Designing an antibody against a Citrobacter DUF1883 protein

An arginine sits on a loop of the DUF1883 domain-containing protein from Citrobacter, just ahead of a tyrosine-rich strand, and both chains of our starting antibody Fv meet it there.

The target sequence: MSHIHSREHMDDGNVVTVQCSHQINVLLMDDSNYSSYKRGGRCTYYGGFYERFPANIAVPHSGFWNVVLALPAGHRANIRYSINVI

The starting antibody: VH: QVQLQESGPGLVKPSETLSVTCTVSGGSSFLRISLLGWIRQPPGKGLEWIGSIDNFGRAFYNPSLKSRVTISVDTSKNQFSLKLSSVTAADTAVYYCARHEAPSPGIIEFGGGEYFDHWGQGTLVTVSS VL: DIQMTQSPSTLSASVGDSVTITCRASQSISNYLAWYQQKPGKAPKLLIYKASSLESGVPSRFSGSGSGTEFTLTISSLQPDDFATYYCQQYYSSTSTFGQGTKLEIK

Predicted starting complex, target first:
């Protein structure tokens, strides 16, 4: 399982903005849900599969958040991307 | 509209490997599969989940079959594949692929287990000498 | 490993009757329970998800209820088309399991 992962503190009212060269899953998760995601467990995330960009995800509340970019299963590519919190 | 079509060998000899493919058609339906499951049904018996693969590449297998099962994806052919090794007569069944469609982006609960909103028609594989 | 037990195994009823099929989980699965209908020679068809949500295109005479460990499928005012085998499925765990099935037969 391979994905791009970035963890940082974000504030209520912030928006995570993602640009990407490929259709891709863009997920925003707190720490406990990211741990569950990595273990193949049940988790809650914000976002999903995006066909168009930018992908914008509102930060639900202040705290540390994990941004995950994951290509669909069986896909491999060198993706160009950016992740910004505004 | 998604279409799932299983294709299998019909007949497999004991101790060999059973292989079934699931071809996905219908526009961009392949990318919209959040979980692809394999389920089998011996003649006259109930449904048995074999394993699933999610859109994140995480594969999950029935513990009773795990040592013999591989699920894979070929994105160039819009296909999922099931391989079951070292088969016996007990592996004779109709083999189904089934999928769960990804929801629109939003607040999503997902954990590798889902229900199956669409099924292929199934393909019978018989294990016999 | 979560075991799913359906009852009854076989149920006989007449057109117009109301029937209830029960599915019991060996541990709590919250509401992560689906119901399927299967006719001979055909693939299963999704009826109910999240224990009580009706899939699009499924007649309103089908209803589901329950949470935790006890779940029911109720079919009111049976039609000839409803005579089939019904399966429950837990999808709480990444290792899913089905009930053994309930065959609904015409009386």
């Amino acid at each position: 399982m391979s994905h791009i992962h970035s963890r940082e503190h974000m504030d209520d009212g912030n928006v995570v903005t993602v640009q990407c060269s490929h259709q891709i899953n863009v997920l925003l998760m707190d720490d406990s849900n990211y741990s569950s995601y990595k273990r193949g467990g049940r988790c809650t995330y914000y976002g999903g599969f995006y066909e168009r960009f930018p992908a914008n995800i509102a930060v639900p509340h202040s705290g540390f958040w994990n941004v995950v970019l994951a290509l669909p299963a069986g896909h491999r590519a060198n993706i160009r991307y950016s992740i910004n919190v505004i | 509209q998604v279409q799932l079509q299983e294709s299998g060998p019909g007949l497999v000899k004991p101790s060999e490997t059973l292989s079934v493919t699931c071809t996905v058609s219908g526009g961009s339906s392949f990318l919209r599969i959040s979980l692809l499951g394999w389920i089998r049904q011996p003649p006259g018996k109930g449904l048995e989940w074999i394993g699933s693969i999610d859109n994140f590449g995480r594969a999950f297998y029935n513990p009773s079959l795990k040592s013999r099962v591989t699920i894979s994806v070929d994105t160039s052919k819009n296909q999922f594949s099931l391989k079951l090794s070292s088969v016996t007569a007990a592996d004779t069944a109709v083999y189904y692929c089934a999928r769960h469609e990804a929801p629109s982006p939003g607040i999503i609960e997902f954990g590798g287990g889902e229900y199956f909103d669409h099924w292929g028609q199934g393909t019978l594989v018989t294990v016999s000498s | 490993d979560i075991q799913m037990t359906q009852s009854p195994s076989t149920l006989s009823a007449s057109v117009g009757d109301s029937v209830t099929i029960t599915c019991r989980a060996s541990q709590s699965i919250s509401n992560y329970l689906a119901w399927y209908q299967q006719k001979p020679g055909k693939a299963p068809k999704l009826l109910i998800y999240k224990a009580s949500s009706l899939e699009s295109g499924v007649p309103s005479r089908f209803s589901g209820s329950g949470s935790g460990t006890e779940f029911t499928l109720t079919i009111s005012s049976l039609q000839p088309d409803d005579f089939a085998t019904y399966y429950c499925q837990q999808y709480y765990s990444s290792t899913s399991t089905f009930g053994q099935g309930t065959k609904l037969e015409i009386k």

Residues are numbered sequentially along each chain, not by an antibody scheme. Antibody residues are marked heavy or light. Every structure and binding outcome here is a computer prediction, with nothing measured.

That arginine is target Arg42. Beside it, heavy CDR-H3 runs along the target, pairing backbone to backbone with its Cys43, Tyr45 and Gly47, while CDR-H1 and CDR-H2 cover the target loop from Pro72 to His75. This design is our initial baseline.

What should we expect from heavy Gly57→Met/Pro105→Tyr/Glu109→Met? The glycine, in CDR-H2, grazes target Ala73. In CDR-H3, the proline rests on target Gly47 and Tyr50, and the glutamate on target Arg42. The variant is predicted to bind more weakly, and the baseline stays. No reliable pose emerges, so contacts cannot tell us which change is responsible.

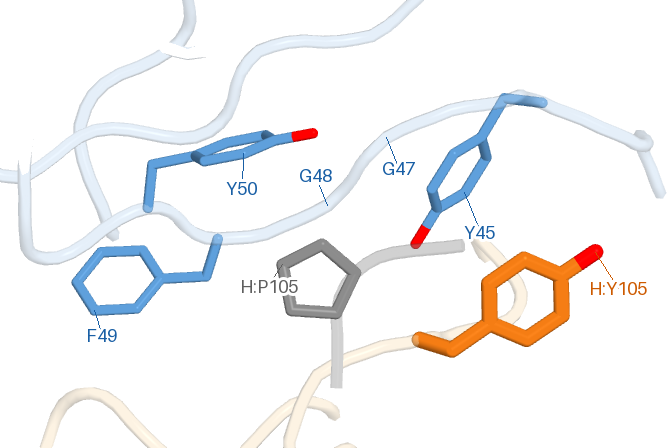
Heavy Pro105→Tyr overlaid on the baseline pose near target Gly47, Phe49 and Tyr50, with the old side chain gray, the new one orange and target residues blue. Throughout, dashed lines are the polar contacts of just the one model drawn; some don't hold up in repeat predictions, and the text doesn't count them.

How about light Tyr92→Ile, in CDR-L3, where the tyrosine's backbone hydrogen-bonds to target Arg42? The change is predicted to be tolerated, with binding about the same, and it is not adopted. Isoleucine makes the same bond, probably because a main-chain contact has no need of the aromatic ring.

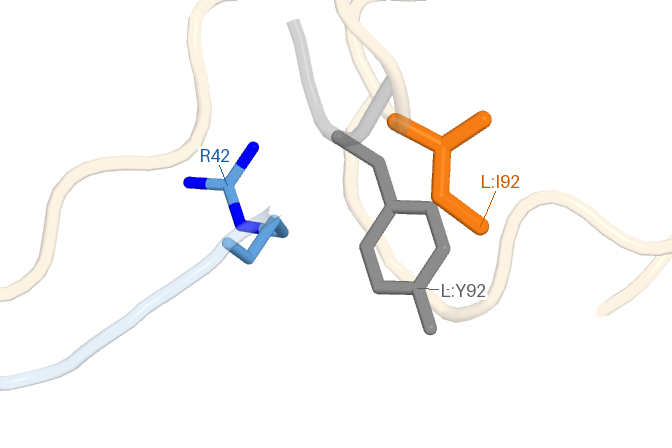
Light Tyr92→Ile beside target Arg42.

What comes of heavy Phe30→Tyr/Ile107→Leu/Ile108→Val? The phenylalanine, in CDR-H1, lies against target His75. Heavy Ile107 touches target Tyr46, and heavy Ile108 both leans on target Tyr45 and pairs with its backbone. This variant is predicted to bind far more tightly and becomes the baseline. Heavy Tyr30 adds a hydrogen bond to target His75, heavy Leu107 reaches target Thr44 as well as Tyr46, and the valine preserves its predecessor's contacts. The added hydroxyl and leucine's different branching may both help, but this variant cannot divide the credit.

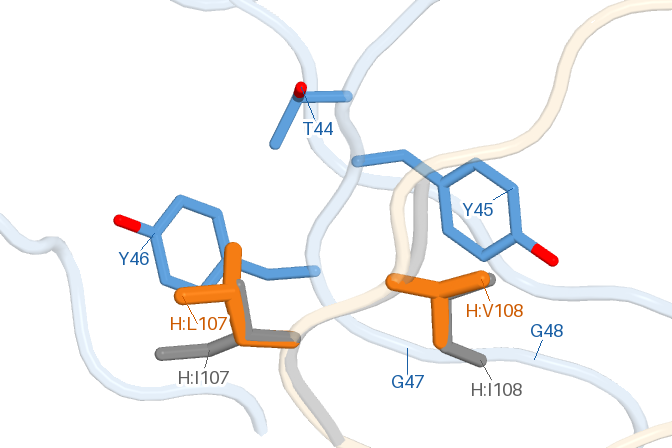
Heavy Ile107→Leu/Ile108→Val along target Thr44 to Gly48.

Where does heavy Phe56→Gln/Gly106→Tyr/Leu107→Tyr take us? The CDR-H2 phenylalanine nestles among target Asn25, Leu27, Tyr37 and Tyr45, the glycine pairs with the backbone of target Gly47, and the leucine covers target Thr44 and Tyr46. The combination is predicted to be severely damaging and is dropped. Its placement is too uncertain to read, though trading a packed ring for a polar amide, or crowding the paired loop, could plausibly hurt.

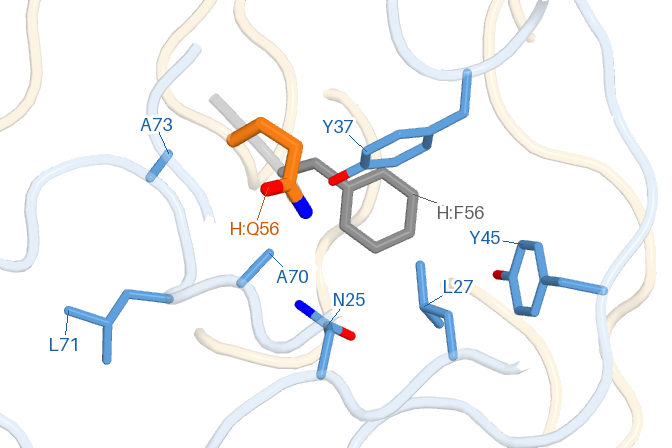
Heavy Phe56→Gln among target Asn25, Leu27, Tyr37, Tyr45 and Ala70.

Suppose we combine heavy Leu107→Ile/Val108→Ile with light Tyr92→Asn: which way does binding move? The heavy pair lies along target Thr44, Tyr45 and Tyr46, while the light tyrosine only brushes target Arg42 in this baseline. The variant is predicted to bind more weakly and is set aside. Heavy Ile108 holds on to target Tyr45 and light Asn92 bonds through its backbone to target Arg42, but heavy Ile107 misses target Thr44. That lost packing is a reasonable suspect, although it is not isolated here.

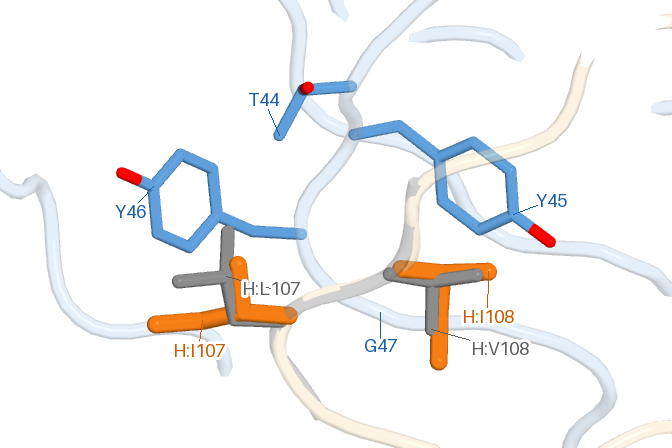
Heavy Leu107→Ile/Val108→Ile with target Thr44, Tyr45, Tyr46 and Gly47.

What does heavy Pro105→Ile do alone, replacing the ring that sits on target Gly47 and Tyr50? It is predicted to be advantageous, and we carry it forward. Isoleucine keeps those neighbors and adds target Gly48 and Phe49. Glycines leave the target's backbone exposed, and a branched hydrocarbon seems to cover this stretch more fully than the compact proline does.

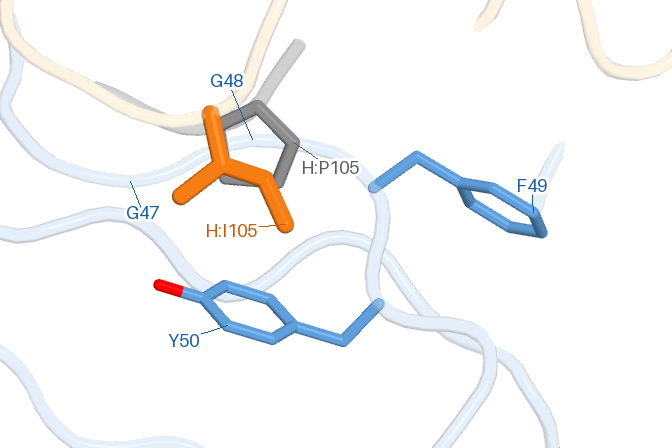
Heavy Pro105→Ile against target Gly47, Gly48, Phe49 and Tyr50.

How would you judge heavy Arg32→Glu/Gly106→Asn with light Tyr91→Pro? The CDR-H1 arginine has only a glancing contact with target Glu51, while the glycine and tyrosine use their backbones to bond to target Gly47 and Arg42, respectively. The variant is predicted to bind far more weakly, so the baseline stands. There is no trustworthy pose to explain why. Removing a glycine and introducing a proline both restrict a backbone, which might disturb those bonds, and the charge reversal could also matter.

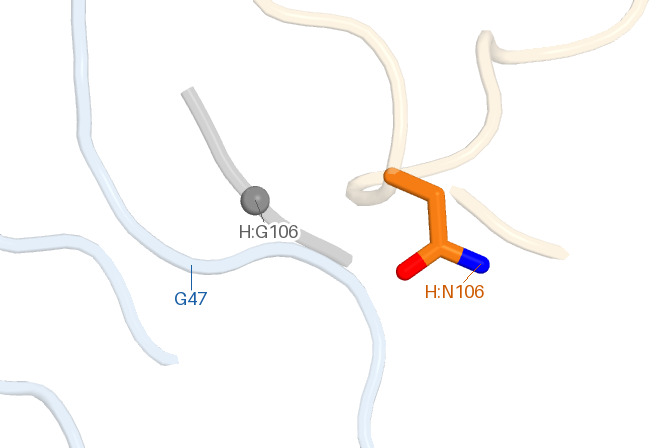
Heavy Gly106→Asn overlaid on the baseline pose beside target Gly47.

And heavy Gly112→Val, at a CDR-H3 position that just skims target Gly40? This is predicted to be strongly damaging, and glycine stays. Valine actually settles against target Gly40, so the contacts do not account for the loss. Perhaps the loop needs a backbone shape that glycine adopts easily and valine resists.

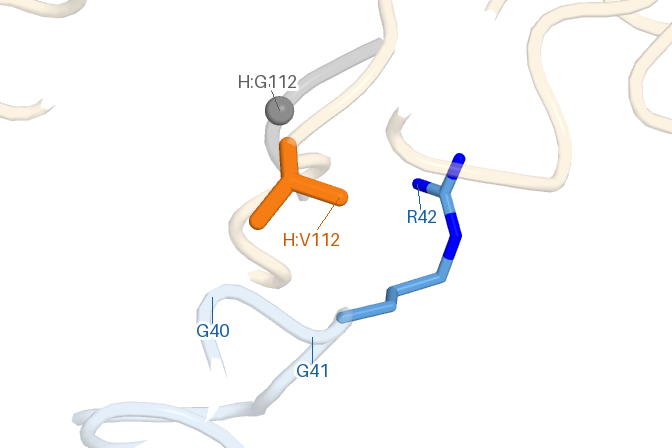
Heavy Gly112→Val near target Gly40, Gly41 and Arg42.

What follows from heavy Gly57→Pro/Val108→Leu/Gly111→Leu? Heavy Gly57 lightly touches target Met1 and Ala73, the valine pairs with and rests on target Tyr45, and heavy Gly111 grazes target Gly41 and Arg42. Together the changes are predicted to be very damaging, and none is kept. The complex cannot be placed with confidence. Lost glycine flexibility and added bulk are both possible causes.

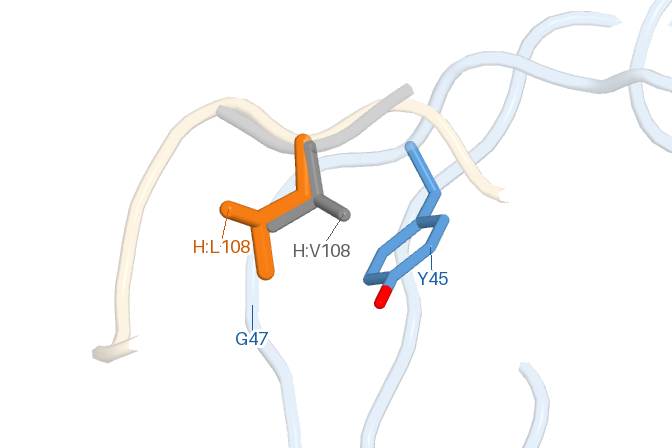
Heavy Val108→Leu beside target Tyr45 and Gly47.

Heavy Glu109 lies against target Arg42, so what happens with heavy Glu109→Phe? The variant is predicted to bind much more weakly and is discarded. The new ring contacts target Thr44 instead of the arginine, and neighboring heavy Phe110 gains packing against target Tyr45. These additions apparently cannot replace a negative side chain next to a positive one, even though the glutamate is not modelled as forming a salt bridge.

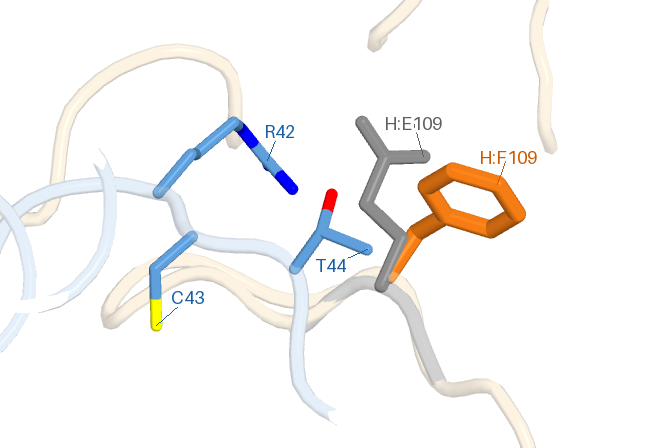
Heavy Glu109→Phe with target Arg42, Cys43 and Thr44.

What is your guess for heavy Leu107→Val, where leucine spans target Thr44 and Tyr46? The change is predicted to be highly damaging, and leucine remains. Valine retains target Tyr46 but loses Thr44, just as isoleucine does. Both branch right next to the backbone, whereas leucine branches one carbon farther out, which likely lets it bridge these neighbors on one face of the strand.

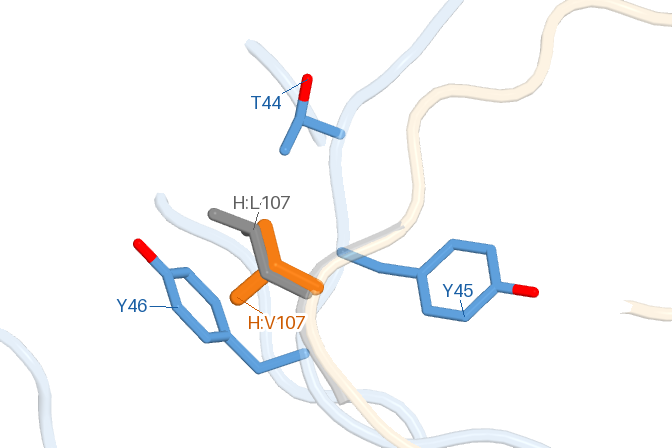
Heavy Leu107→Val along target Thr44, Tyr45 and Tyr46.

Next door, how does heavy Val108→Arg fare, given that valine packs against target Tyr45 and shares backbone hydrogen bonding with it? This variant is predicted to bind far more weakly, and we keep valine. With no dependable pose, we can only infer that a long, charged side chain suits this closely paired segment poorly.

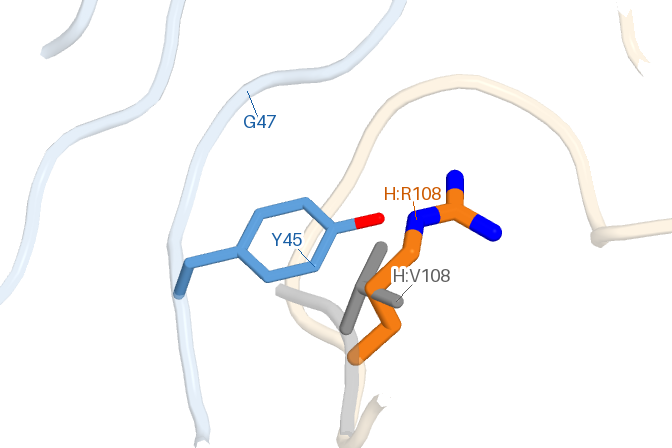
Heavy Val108→Arg near target Tyr45 and Gly47.

What about heavy Ile105→Phe, where isoleucine covers target Gly47 through Tyr50? The swap is predicted to be severely damaging, leaving the baseline as it is. Phenylalanine touches the very same residues, so the contacts alone offer no explanation. A broad, rigid ring may fit this surface less comfortably than a smaller aliphatic group.

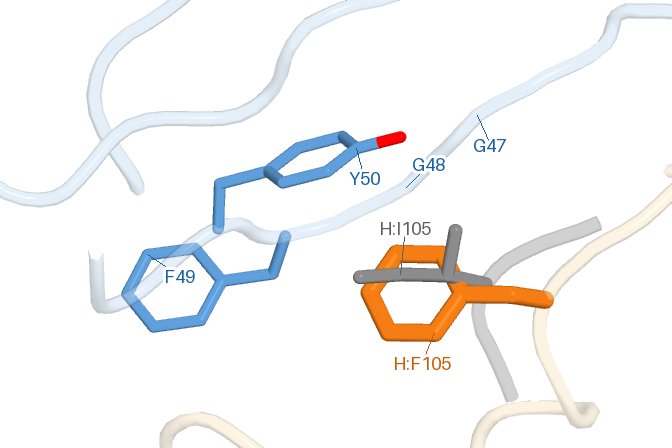
Heavy Ile105→Phe against target Gly47, Gly48, Phe49 and Tyr50.

How does heavy Arg58→Thr/Phe110→Tyr with light Tyr92→Arg compare? The CDR-H2 arginine hydrogen-bonds to the backbone of target Tyr37 and touches target Gly40. The phenylalanine pairs with the backbone of target Cys43, and the light tyrosine's backbone bonds to target Arg42. The variant is predicted to bind more weakly and is not retained. Heavy Tyr110 keeps its pairing and adds packing with target Tyr37, Cys43 and Tyr45, but heavy Thr58 scarcely reaches target Met1. Light Arg92 keeps its bond while bringing positive charge close to target Arg42. Elsewhere, heavy Asn55 gains a hydrogen bond to target Asn25, heavy Phe56 trades target Tyr45 for Met1, and heavy Phe60 leaves target Gly40. Charge repulsion or the rearranged CDR-H2 could outweigh the gains.

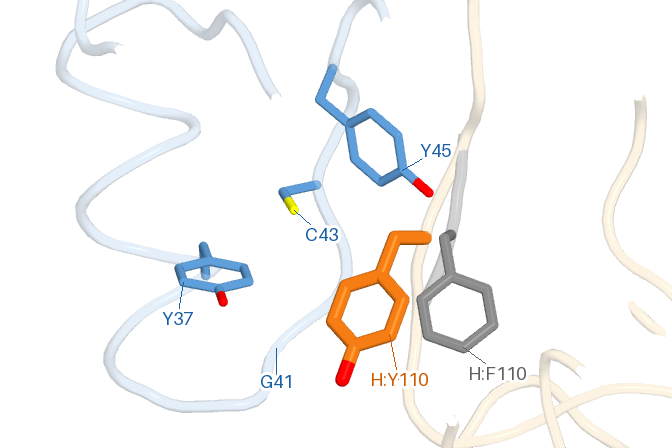
Heavy Phe110→Tyr among target Tyr37, Gly41, Cys43 and Tyr45.

What do you make of heavy Ile105→Pro/Val108→Ile with light Tyr92→Asn? The outgoing residues engage target Gly47 through Tyr50, Tyr45 and Arg42, respectively. The set is predicted to be damaging, so the baseline holds. Contacts persist at heavy 108 and light 92, but proline gives up target Gly48 and Phe49. That likely contributes, since the opposite change is favorable on its own.

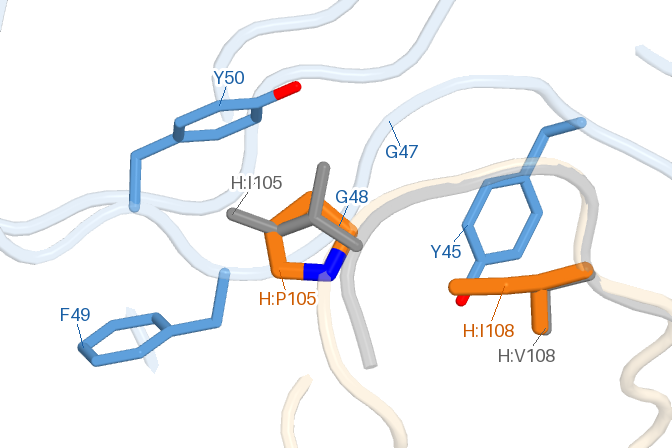
Heavy Ile105→Pro/Val108→Ile with target Tyr45 and Gly47 through Tyr50.

What happens with heavy Arg58→His, where arginine bonds to the backbone of target Tyr37 and rests on target Gly40? The variant is predicted to bind more tightly and becomes the baseline. Histidine gives up the hydrogen bond and lies against target Met1 and Gly40. A compact ring may suit this spot near the end of the target's helix, offering more surface than threonine with less flexibility than arginine.

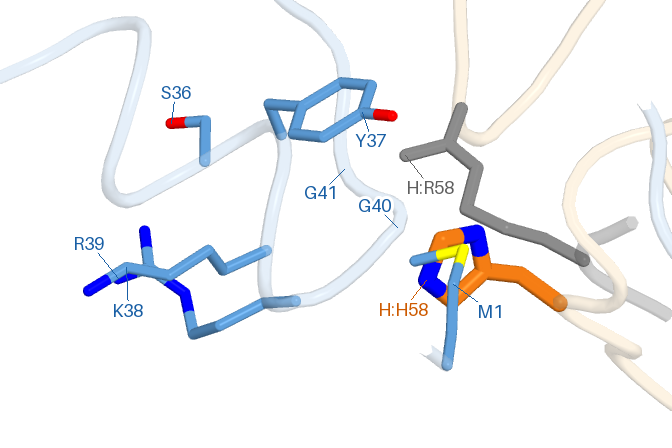
Heavy Arg58→His near target Met1, Tyr37 and Gly40.

The best design overall carries heavy Phe30→Tyr/Arg58→His/Pro105→Ile/Ile107→Leu/Ile108→Val and an unchanged light chain. It is predicted to bind far more tightly than the start, with a confidently modelled interface.

Its sequence: VH: QVQLQESGPGLVKPSETLSVTCTVSGGSSYLRISLLGWIRQPPGKGLEWIGSIDNFGHAFYNPSLKSRVTISVDTSKNQFSLKLSSVTAADTAVYYCARHEAPSIGLVEFGGGEYFDHWGQGTLVTVSS VL: DIQMTQSPSTLSASVGDSVTITCRASQSISNYLAWYQQKPGKAPKLLIYKASSLESGVPSRFSGSGSGTEFTLTISSLQPDDFATYYCQQYYSSTSTFGQGTKLEIK

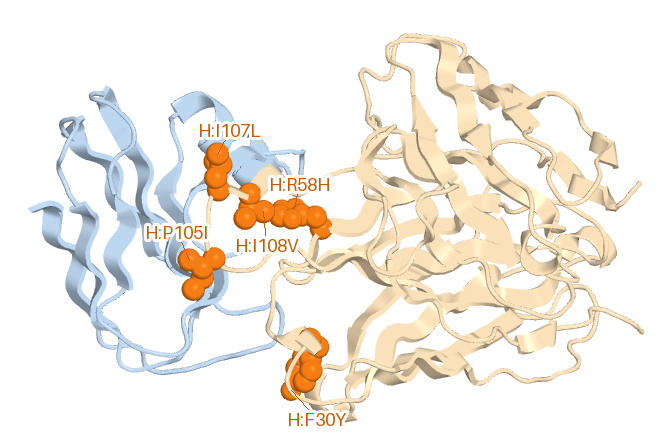
The whole final complex, with the target pale blue, the antibody pale orange and side chains that differ from the start as orange spheres.

So what does this target want? The predictions favor a CDR-H3 whose backbone, at heavy 106, 108, 110 and 112, pairs with target Gly47, Tyr45, Cys43 and Gly40. Along it, they favor particular aliphatic shapes: isoleucine at heavy 105 to cover target Gly47 through Tyr50, leucine at heavy 107 to span target Thr44 and Tyr46, and a small residue such as valine at heavy 108. Around target Arg42 they favor glutamate at heavy 109, accompanied by packing from light Tyr32 and backbone bonds from heavy Gly113 and light 91 and 92.

On the flanks, the favored design sets heavy His58 against target Met1 and Gly40, heavy Phe56 against target Tyr37 and Ala70, and heavy Tyr30 and Leu31 against target His75. The tyrosine's hydrogen bond is absent from the final model, so its own value remains uncertain.

The predictions argue against an aromatic ring at heavy 105 or 109, a shorter side chain at heavy 107, arginine at heavy 108, and valine in place of heavy Gly112. Other interface glycines are replaced only in combinations, all unfavorable, so keeping them is the cautious choice.